The target is a carboxypeptidase-like regulatory domain-containing protein from Bacteroidota.

Target sequence: MKKRIATLILLATVYSVSLLAGNETKNSGPESAASSTLSMVVKDKLTGEPLAGVLITIGEIGAKAYTNLDGTCQMYNIPAGKYNISTSYVSYTEKILKEIKVSAGEPASIEIDLTPAR

Starting nanobody, numbered sequentially along the chain: QVQLVESGGGLVQAGGSLRLSCAASGSIGIMYIFGWYRQAPGKQRDFLAVIKLDGSTNYADSVKGRFTISRDNAKNTAYLQMNSLKVEDTAVYYCAAKLPGPSSRAYWGQGTQVTVSS

The predicted pose of the binder on its target:
Amino acid sequence: MKKRIATLILLATVYSVSLLAGNETKNSGPESAASSTLSMVVKDKLTGEPLAGVLITIGEIGAKAYTNLDGTCQMYNIPAGKYNISTSYVSYTEKILKEIKVSAGEPASIEIDLTPAR
Amino acid sequence: QVQLVESGGGLVQAGGSLRLSCAASGSIGIMYIFGWYRQAPGKQRDFLAVIKLDGSTNYADSVKGRFTISRDNAKNTAYLQMNSLKVEDTAVYYCAAKLPGPSSRAYWGQGTQVTVSS
Repeated sequence: MKKRIATLILLATVYSVSLLAGNETKNSGPESAASSTLSMVVKDKLTGEPLAGVLITIGEIGAKAYTNLDGTCQMYNIPAGKYNISTSYVSYTEKILKEIKVSAGEPASIEIDLTPAR
Repeated sequence: QVQLVESGGGLVQAGGSLRLSCAASGSIGIMYIFGWYRQAPGKQRDFLAVIKLDGSTNYADSVKGRFTISRDNAKNTAYLQMNSLKVEDTAVYYCAAKLPGPSSRAYWGQGTQVTVSS
């Protein structure tokens, strides 16, 4: 990779989210934007270690992505609404975050702490 | 100055195997984590696999059972064994790695081309 780390994070975390393709809102005012960016950080609950390669799925919109080497994942153009966010990682207990609200025009940041399945 | 150098790419017949290597040079320490990614023309970069210093691994569902990540800590090197290759595996393959620590940055290799012919 000859590009910056931020470019990698974007490339590694987003695919198959076609209904989020950018229609810019041009209605009235900035608050009429229908989508937002969801940023997530996944860590080991006990150690705080960032977890790379965690699968994150938002089934309602068919989005999935894997966390990058610093445990982060960004999903762009997420329609406003409520979503269940599931995580899957080897040797860790699956976690489902229920009814996570995404508000139009307001980027969301979520920390997800996973517990080893031992 | 840390550099990651991928090698082992090339042309291979469908059903065949390749082994990619990623050597970290110029590092002040052993990489905490290595990751492999790939990018086909016109596609987003896909996560494939990660391996941590303790040997723990995680794989994308699309490559489980066919690809195996490993590492040699004495050589500060990661490997990706790719078996049962398909035409769909044609891409530029990238290595990424991080040193230990909460503030460490990811380093990226230049990429190596893998072409699978039918």

All structures here, and every gain, loss or lack of change, come from computation rather than measurement.

## Variant 1: Lys98Leu

Lys98Leu is predicted to destabilize the complex severely. In the starting design, our first template, this CDR3 lysine lies against the target's Leu69 and Asp70. With leucine, the binder cannot be placed reliably. Lysine offers a greasy stem and a charged tip, so a purely nonpolar replacement may suit Leu69 but not its acidic surroundings.

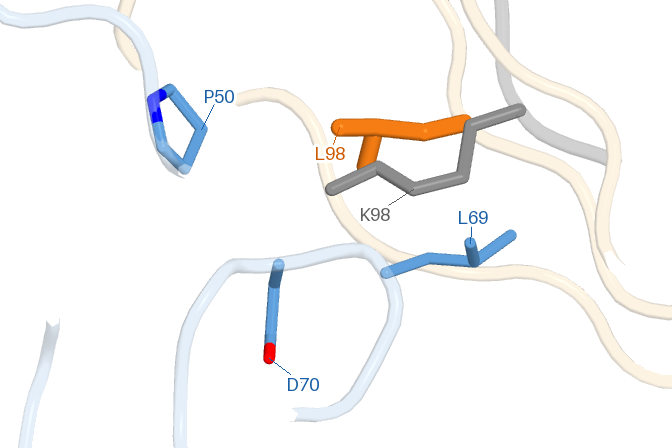
Lys98Leu near target Pro50, Leu69 and Asp70, with the old side chain gray, the new one orange and target residues blue. Throughout, dashed lines are the polar contacts of just the one model drawn; the text follows the consensus of the predictions, so the two can differ.

## Variant 2: Ala96Val

By the model, Ala96Val makes the nanobody less likely to bind. Ala96, at the base of CDR3, rests against the target's Leu69, and the valine variant has no dependable binding geometry. There may be room here for a methyl group but not for a branched side chain. The template keeps alanine.

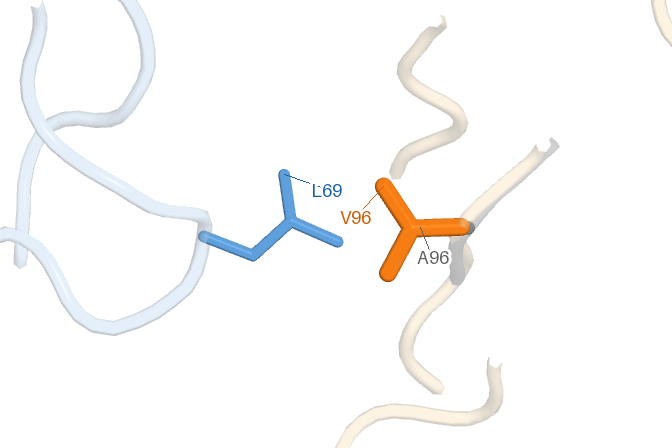
Ala96Val beside target Leu69.

## Variant 3: Ser56Asp + Asn58Gln + Ser103Ala

Together, these mutations are predicted to stabilize the complex, and the variant becomes the template. In CDR2, Ser56 makes no lasting contact, whereas Asp56 lies against the target's Val90 and hydrogen-bonds to Ser91. The binder's Asn58 hydrogen-bonds to the backbone of target Gly53 and touches Tyr89 and Val90. Gln58 keeps the Gly53 bond and Tyr89 contact while adding bonds to the backbone of Ser88 and Val90, plausibly through its longer reach. Position 103 in CDR3 has no stable contact as either residue.

The binder also shifts. Target Glu49 loses its hydrogen bond with Tyr32 and salt bridge with Lys52, gaining instead a salt bridge with Lys98 and a bond to the Gly101 backbone. The binder's Pro102 settles against target Gly48. No single mutation can be given the credit.

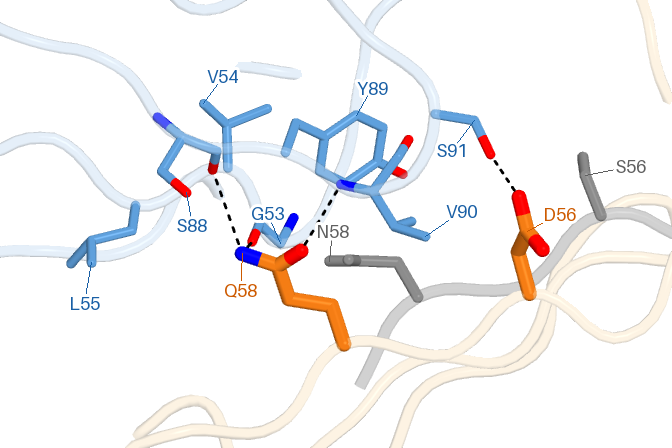
Asn58Gln and Ser56Asp near target Gly53 and Ser88 through Ser91.

## Variant 4: Ile33Tyr + Ala97Asp + Lys98Tyr

This combination is much less likely to bind, by the model, and is dropped. In the template, CDR1's Ile33 grazes target Ala52 and Tyr89, while CDR3's Ala97 grazes Leu69. The variant cannot be positioned with confidence. Losing Lys98, which pairs with target Glu49 and leans on Leu69, is a plausible cause, but the added bulk at 33 or charge at 97 could also contribute.

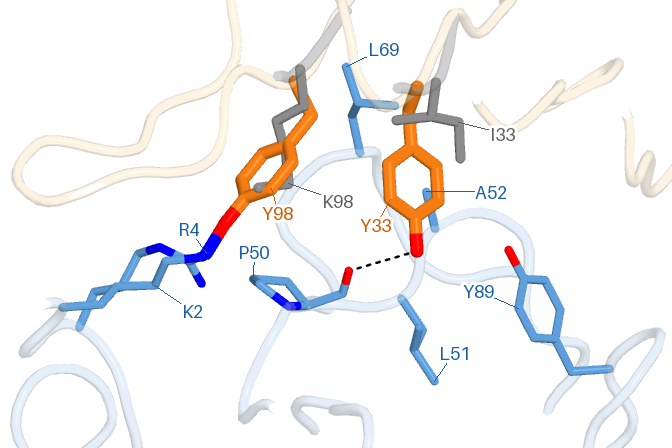
Lys98Tyr and Ile33Tyr near target residues including Pro50, Ala52, Leu69 and Tyr89.

## Variant 5: Leu99Ile

Leu99Ile is predicted to destabilize the complex, so leucine stays. Either side chain only brushes the target's Glu49, and the contacts do not explain the loss. Isoleucine branches closer to the backbone, which might disturb CDR3 right beside Lys98.

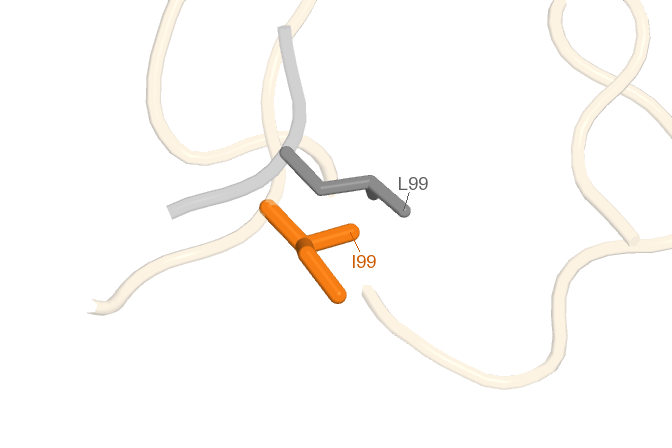
Leu99Ile, with no target residue close enough to draw.

## Variant 6: Ile33Val

With Ile33Val, the model finds binding more likely, and the mutation joins the template. Where isoleucine only skims target Ala52 and Tyr89, valine sits against Leu69. The binder's Lys52 also gains contact with target Tyr89, while its Pro102 eases away from Gly48. Trimming a carbon may let the surfaces nest more closely without giving up hydrophobic character.

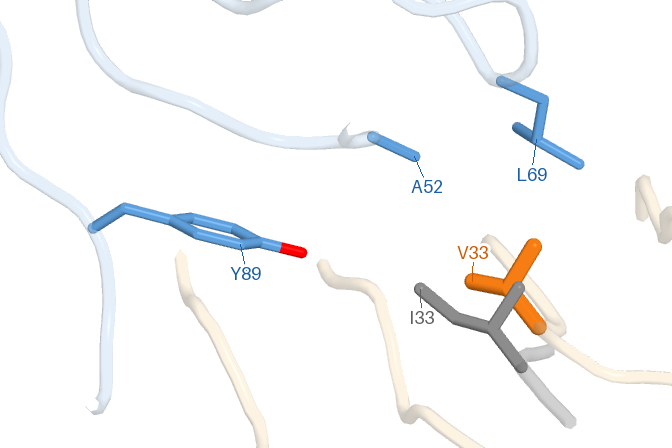
Ile33Val among target Ala52, Leu69 and Tyr89.

## Variant 7: Thr57Ser

Thr57Ser is predicted to stabilize the complex and is carried forward. This CDR2 position has only marginal contact with target Val90 before and after, so no new interaction accounts for the gain. A smaller, unbranched residue may help its binder neighbors, Asp56 and Gln58, settle into place.

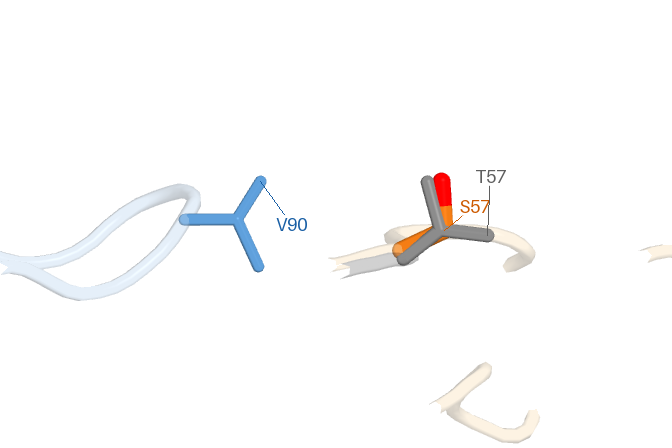
Thr57Ser near target Val90.

## Variant 8: Gly101Arg

The model rates Gly101Arg far less likely to bind, and the template is unchanged. In CDR3, Gly101 hydrogen-bonds to target Glu49 through its backbone. Arginine instead lies against Glu49, forms a salt bridge with it and bonds to the backbone of target Thr47. Meanwhile, target Leu69 loses the binder's Tyr37 and gains Trp108.

Attractive new contacts do not guarantee a better design. The loop may depend on glycine's small size or backbone freedom.

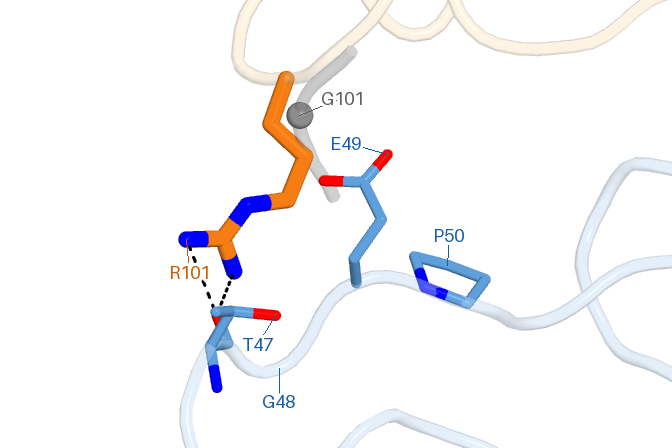
Gly101Arg beside target Thr47, Gly48, Glu49 and Pro50.

## Variant 9: Ser57Thr + Ala97Leu + Pro100Arg

A large destabilization of the complex is predicted for this trio, which is not kept. Before and after, binder positions 57, 97 and 100 only graze target Val90, Leu69 and Glu49, respectively.

The contacts change elsewhere. The binder's Gln58 loses its bond to the target's Ser88 backbone and replaces binder Val50 against Gly53. The binder's Tyr37 gains a bond to the Leu69 backbone, and its Lys98 meets target Pro50. Restoring Thr57 undoes an earlier gain, but its share of this loss cannot be separated from the others.

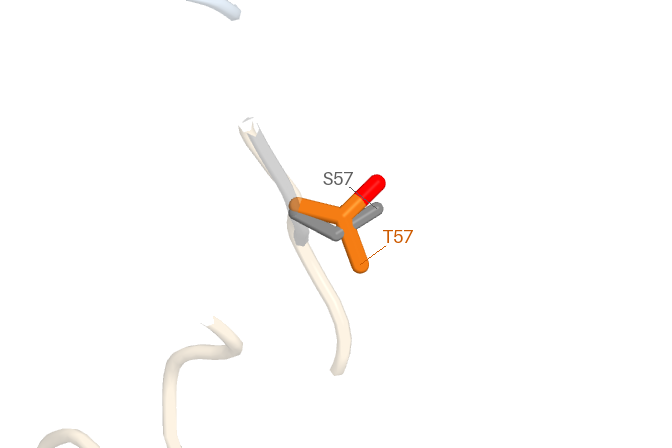
Ser57Thr, with the old binder overlaid on the new pose and no target residue near enough to draw.

## Variant 10: Pro102Ser

Pro102Ser leaves the predicted stability of the complex about the same. This CDR3 proline lightly touches target Gly48, Glu49 and Pro50, and serine rests against Pro50. The proline ring seems dispensable, but serine offers no clear advantage and is not adopted.

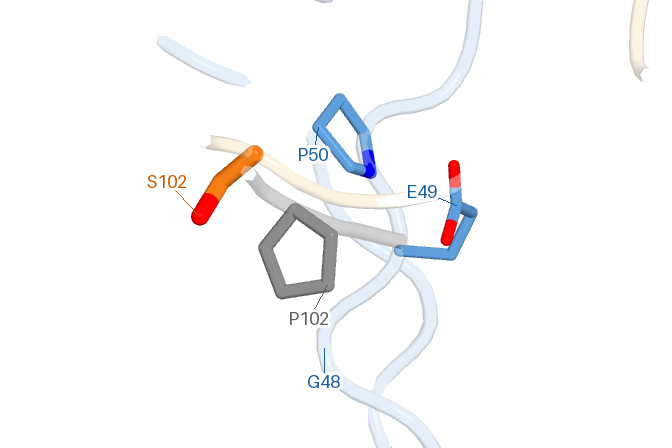
Pro102Ser near target Gly48, Glu49 and Pro50.

## Variant 11: Ser57Phe

Ser57Phe is predicted to destabilize the complex sharply, so serine remains. Like serine, phenylalanine hardly reaches target Val90, and the contacts show no cause. Since serine also outperforms threonine, CDR2 appears to prefer a small residue here.

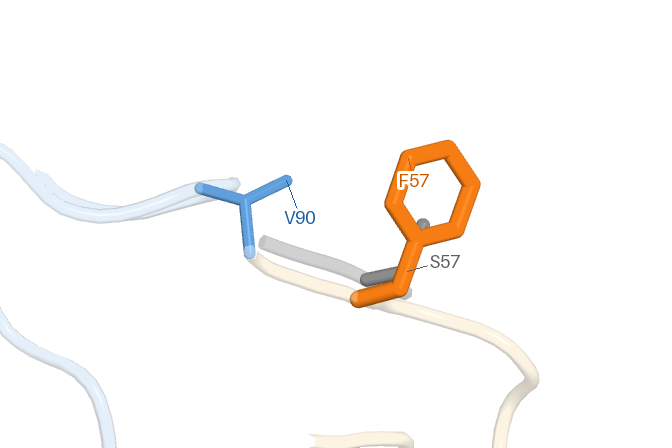
Ser57Phe near target Val90.

## Variant 12: Tyr59Phe

By the model, Tyr59Phe is about as likely to bind as the template, which keeps tyrosine. Both rings at this CDR2 position just skim the target's Tyr66, suggesting that the binder's hydroxyl contributes little.

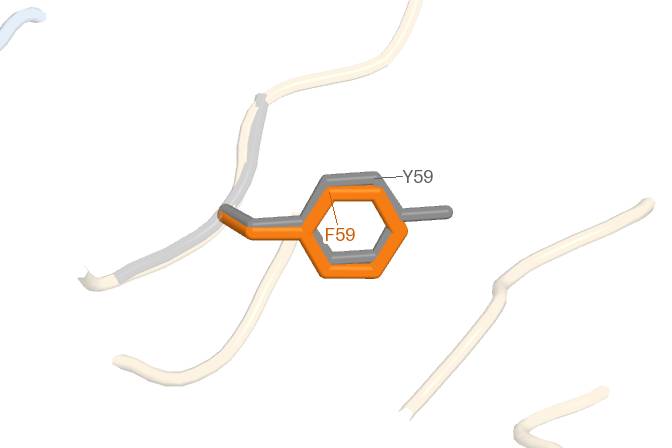
Tyr59Phe, with the old binder overlaid on the new pose and no target residue within drawing range.

## Variant 13: Ile30Thr

Ile30Thr has essentially no predicted effect on the complex and is not carried forward. Neither residue at this CDR1 position makes lasting contact with the target, which probably explains why a more polar side chain matters so little.

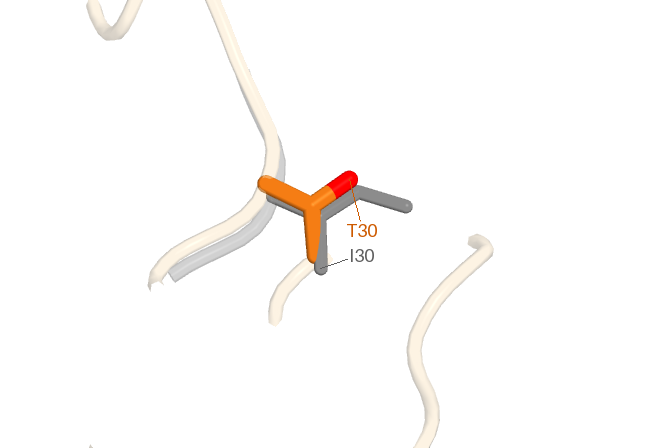
Ile30Thr, with no target residue close enough to show.

## Variant 14: Lys98Leu

On the current template, Lys98Leu is again predicted to destabilize the complex severely and is set aside. Lysine now forms a salt bridge with target Glu49 as well as touching Leu69, and leucine yields no reliable placement. The mutation also fares badly in the starting design, which lacks that bridge, so lysine's value probably extends beyond one ion pair to its reach and general fit with an acidic patch.

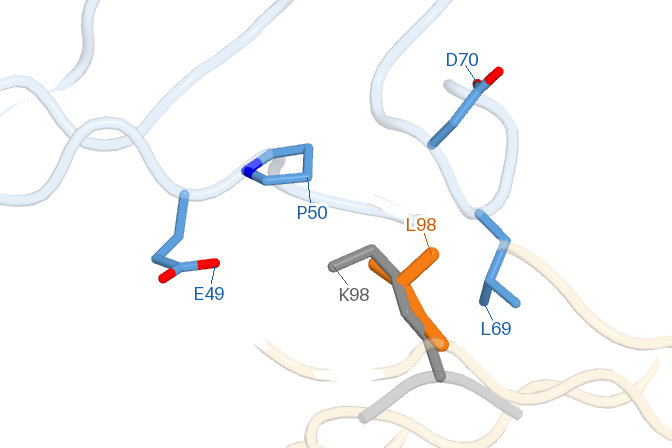
Lys98Leu among target Glu49, Pro50, Leu69 and Asp70.

## Variant 15: Pro100Gln

Pro100Gln makes binding more likely, by the model, and enters the template. Both residues have only glancing contact with target Glu49, so the contacts leave the gain unexplained. Removing proline's backbone constraint might help CDR3 position Lys98 and Gly101. That freedom is no guarantee, since the combination containing Arg100 fares badly.

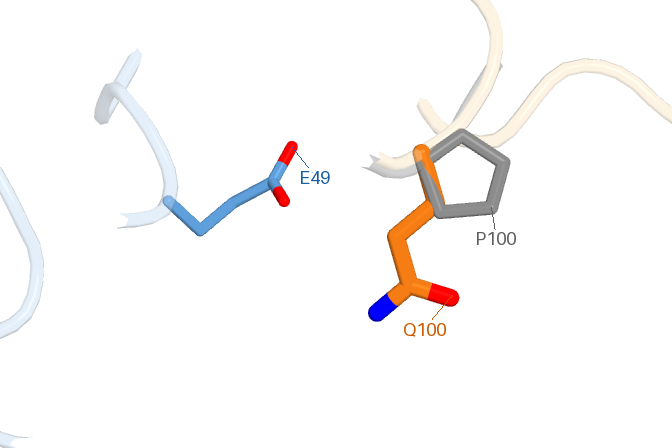
Pro100Gln near target Glu49.

## Variant 16: Ser57Asn + Gln58Ser + Leu99Asp

These mutations leave the nanobody far less likely to bind, by the model, and none is kept. No trustworthy arrangement of the complex emerges. Serine is probably too short to reproduce Gln58's bonds to the backbone of target Gly53, Ser88 and Val90. However, Asp99 also puts a negative charge where leucine brushes target Glu49, and Asn57 enlarges a residue at the edge of target Val90. Any of them could contribute.

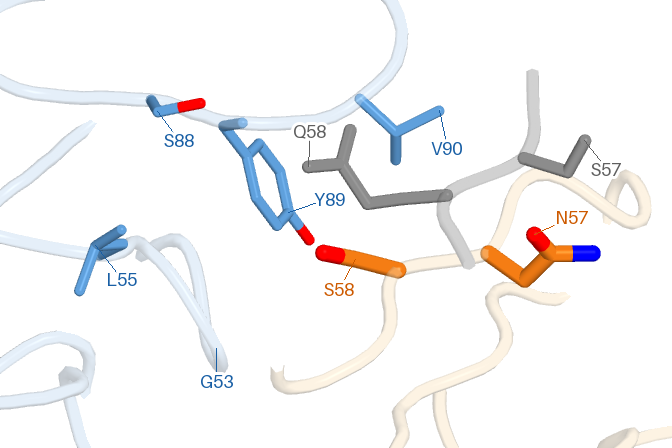
Gln58Ser and Ser57Asn near target Gly53, Leu55, Ser88, Tyr89 and Val90.

## Variant 17: Gly101Arg

With Gln100 now beside it, Gly101Arg is still predicted to destabilize the complex greatly, and glycine stays. The backbone bond to target Glu49 disappears, and this time arginine makes no persistent contact. Arginine thus fares badly with or without a salt bridge, which supports the inference that the loop benefits from glycine itself.

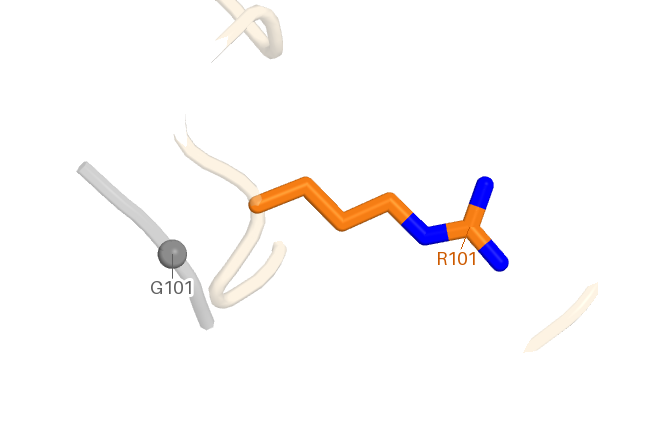
Gly101Arg, with the old binder overlaid on the new pose and no target residue near enough to show.

## What the predictions favor

The best design is variant 15, which carries Ile33Val + Ser56Asp + Thr57Ser + Asn58Gln + Pro100Gln + Ser103Ala. It has a confidently modelled interface and is predicted to be far more likely to bind than the starting nanobody.

Final sequence: QVQLVESGGGLVQAGGSLRLSCAASGSIGIMYVFGWYRQAPGKQRDFLAVIKLDGDSQYADSVKGRFTISRDNAKNTAYLQMNSLKVEDTAVYYCAAKLQGPASRAYWGQGTQVTVSS

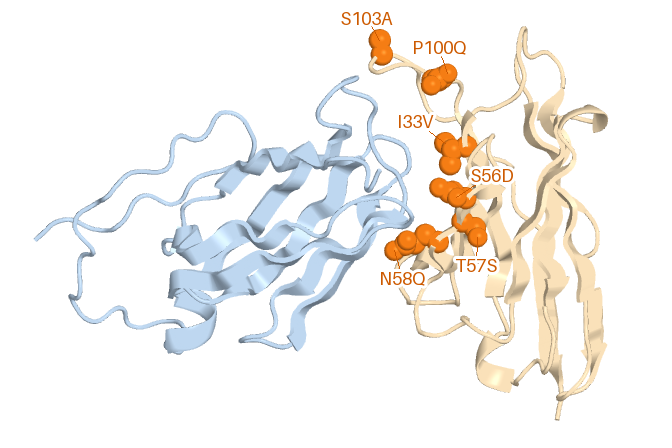
The whole final complex, with the target pale blue, the binder pale orange and side chains that differ from the start as orange spheres.

Around the target's Leu69, the predictions favor close nonpolar packing, supplied by the binder's Val33, Tyr37, Ala96, Ala106 and the stem of Lys98. Smaller does better at 33 and 96. Target Glu49 is met by Lys98's positive charge, Gly101's backbone and Tyr32's side chain.

The target's Gly53 and Ser88 through Ser91 offer hydrogen bonds, answered by the long amide of Gln58 and by Asp56, although these mutations are only assessed as part of a group. Nearby, the binder's Val50 covers target Ala52 and Gly53. The framework contributes too, though it is never varied: Phe47 and Ala60 lie against target Tyr66, while Asp61 bonds to Tyr66 through its backbone and forms a salt bridge with target Lys64.

Lightly contacting binder positions still matter, with serine favored at 57, leucine at 99 and glutamine at 100, whereas the changes tried at 30, 59 and 102 are neutral. The predictions argue against removing Lys98, adding bulk at 57 or 96, and replacing Gly101 with arginine, even when that offers a salt bridge.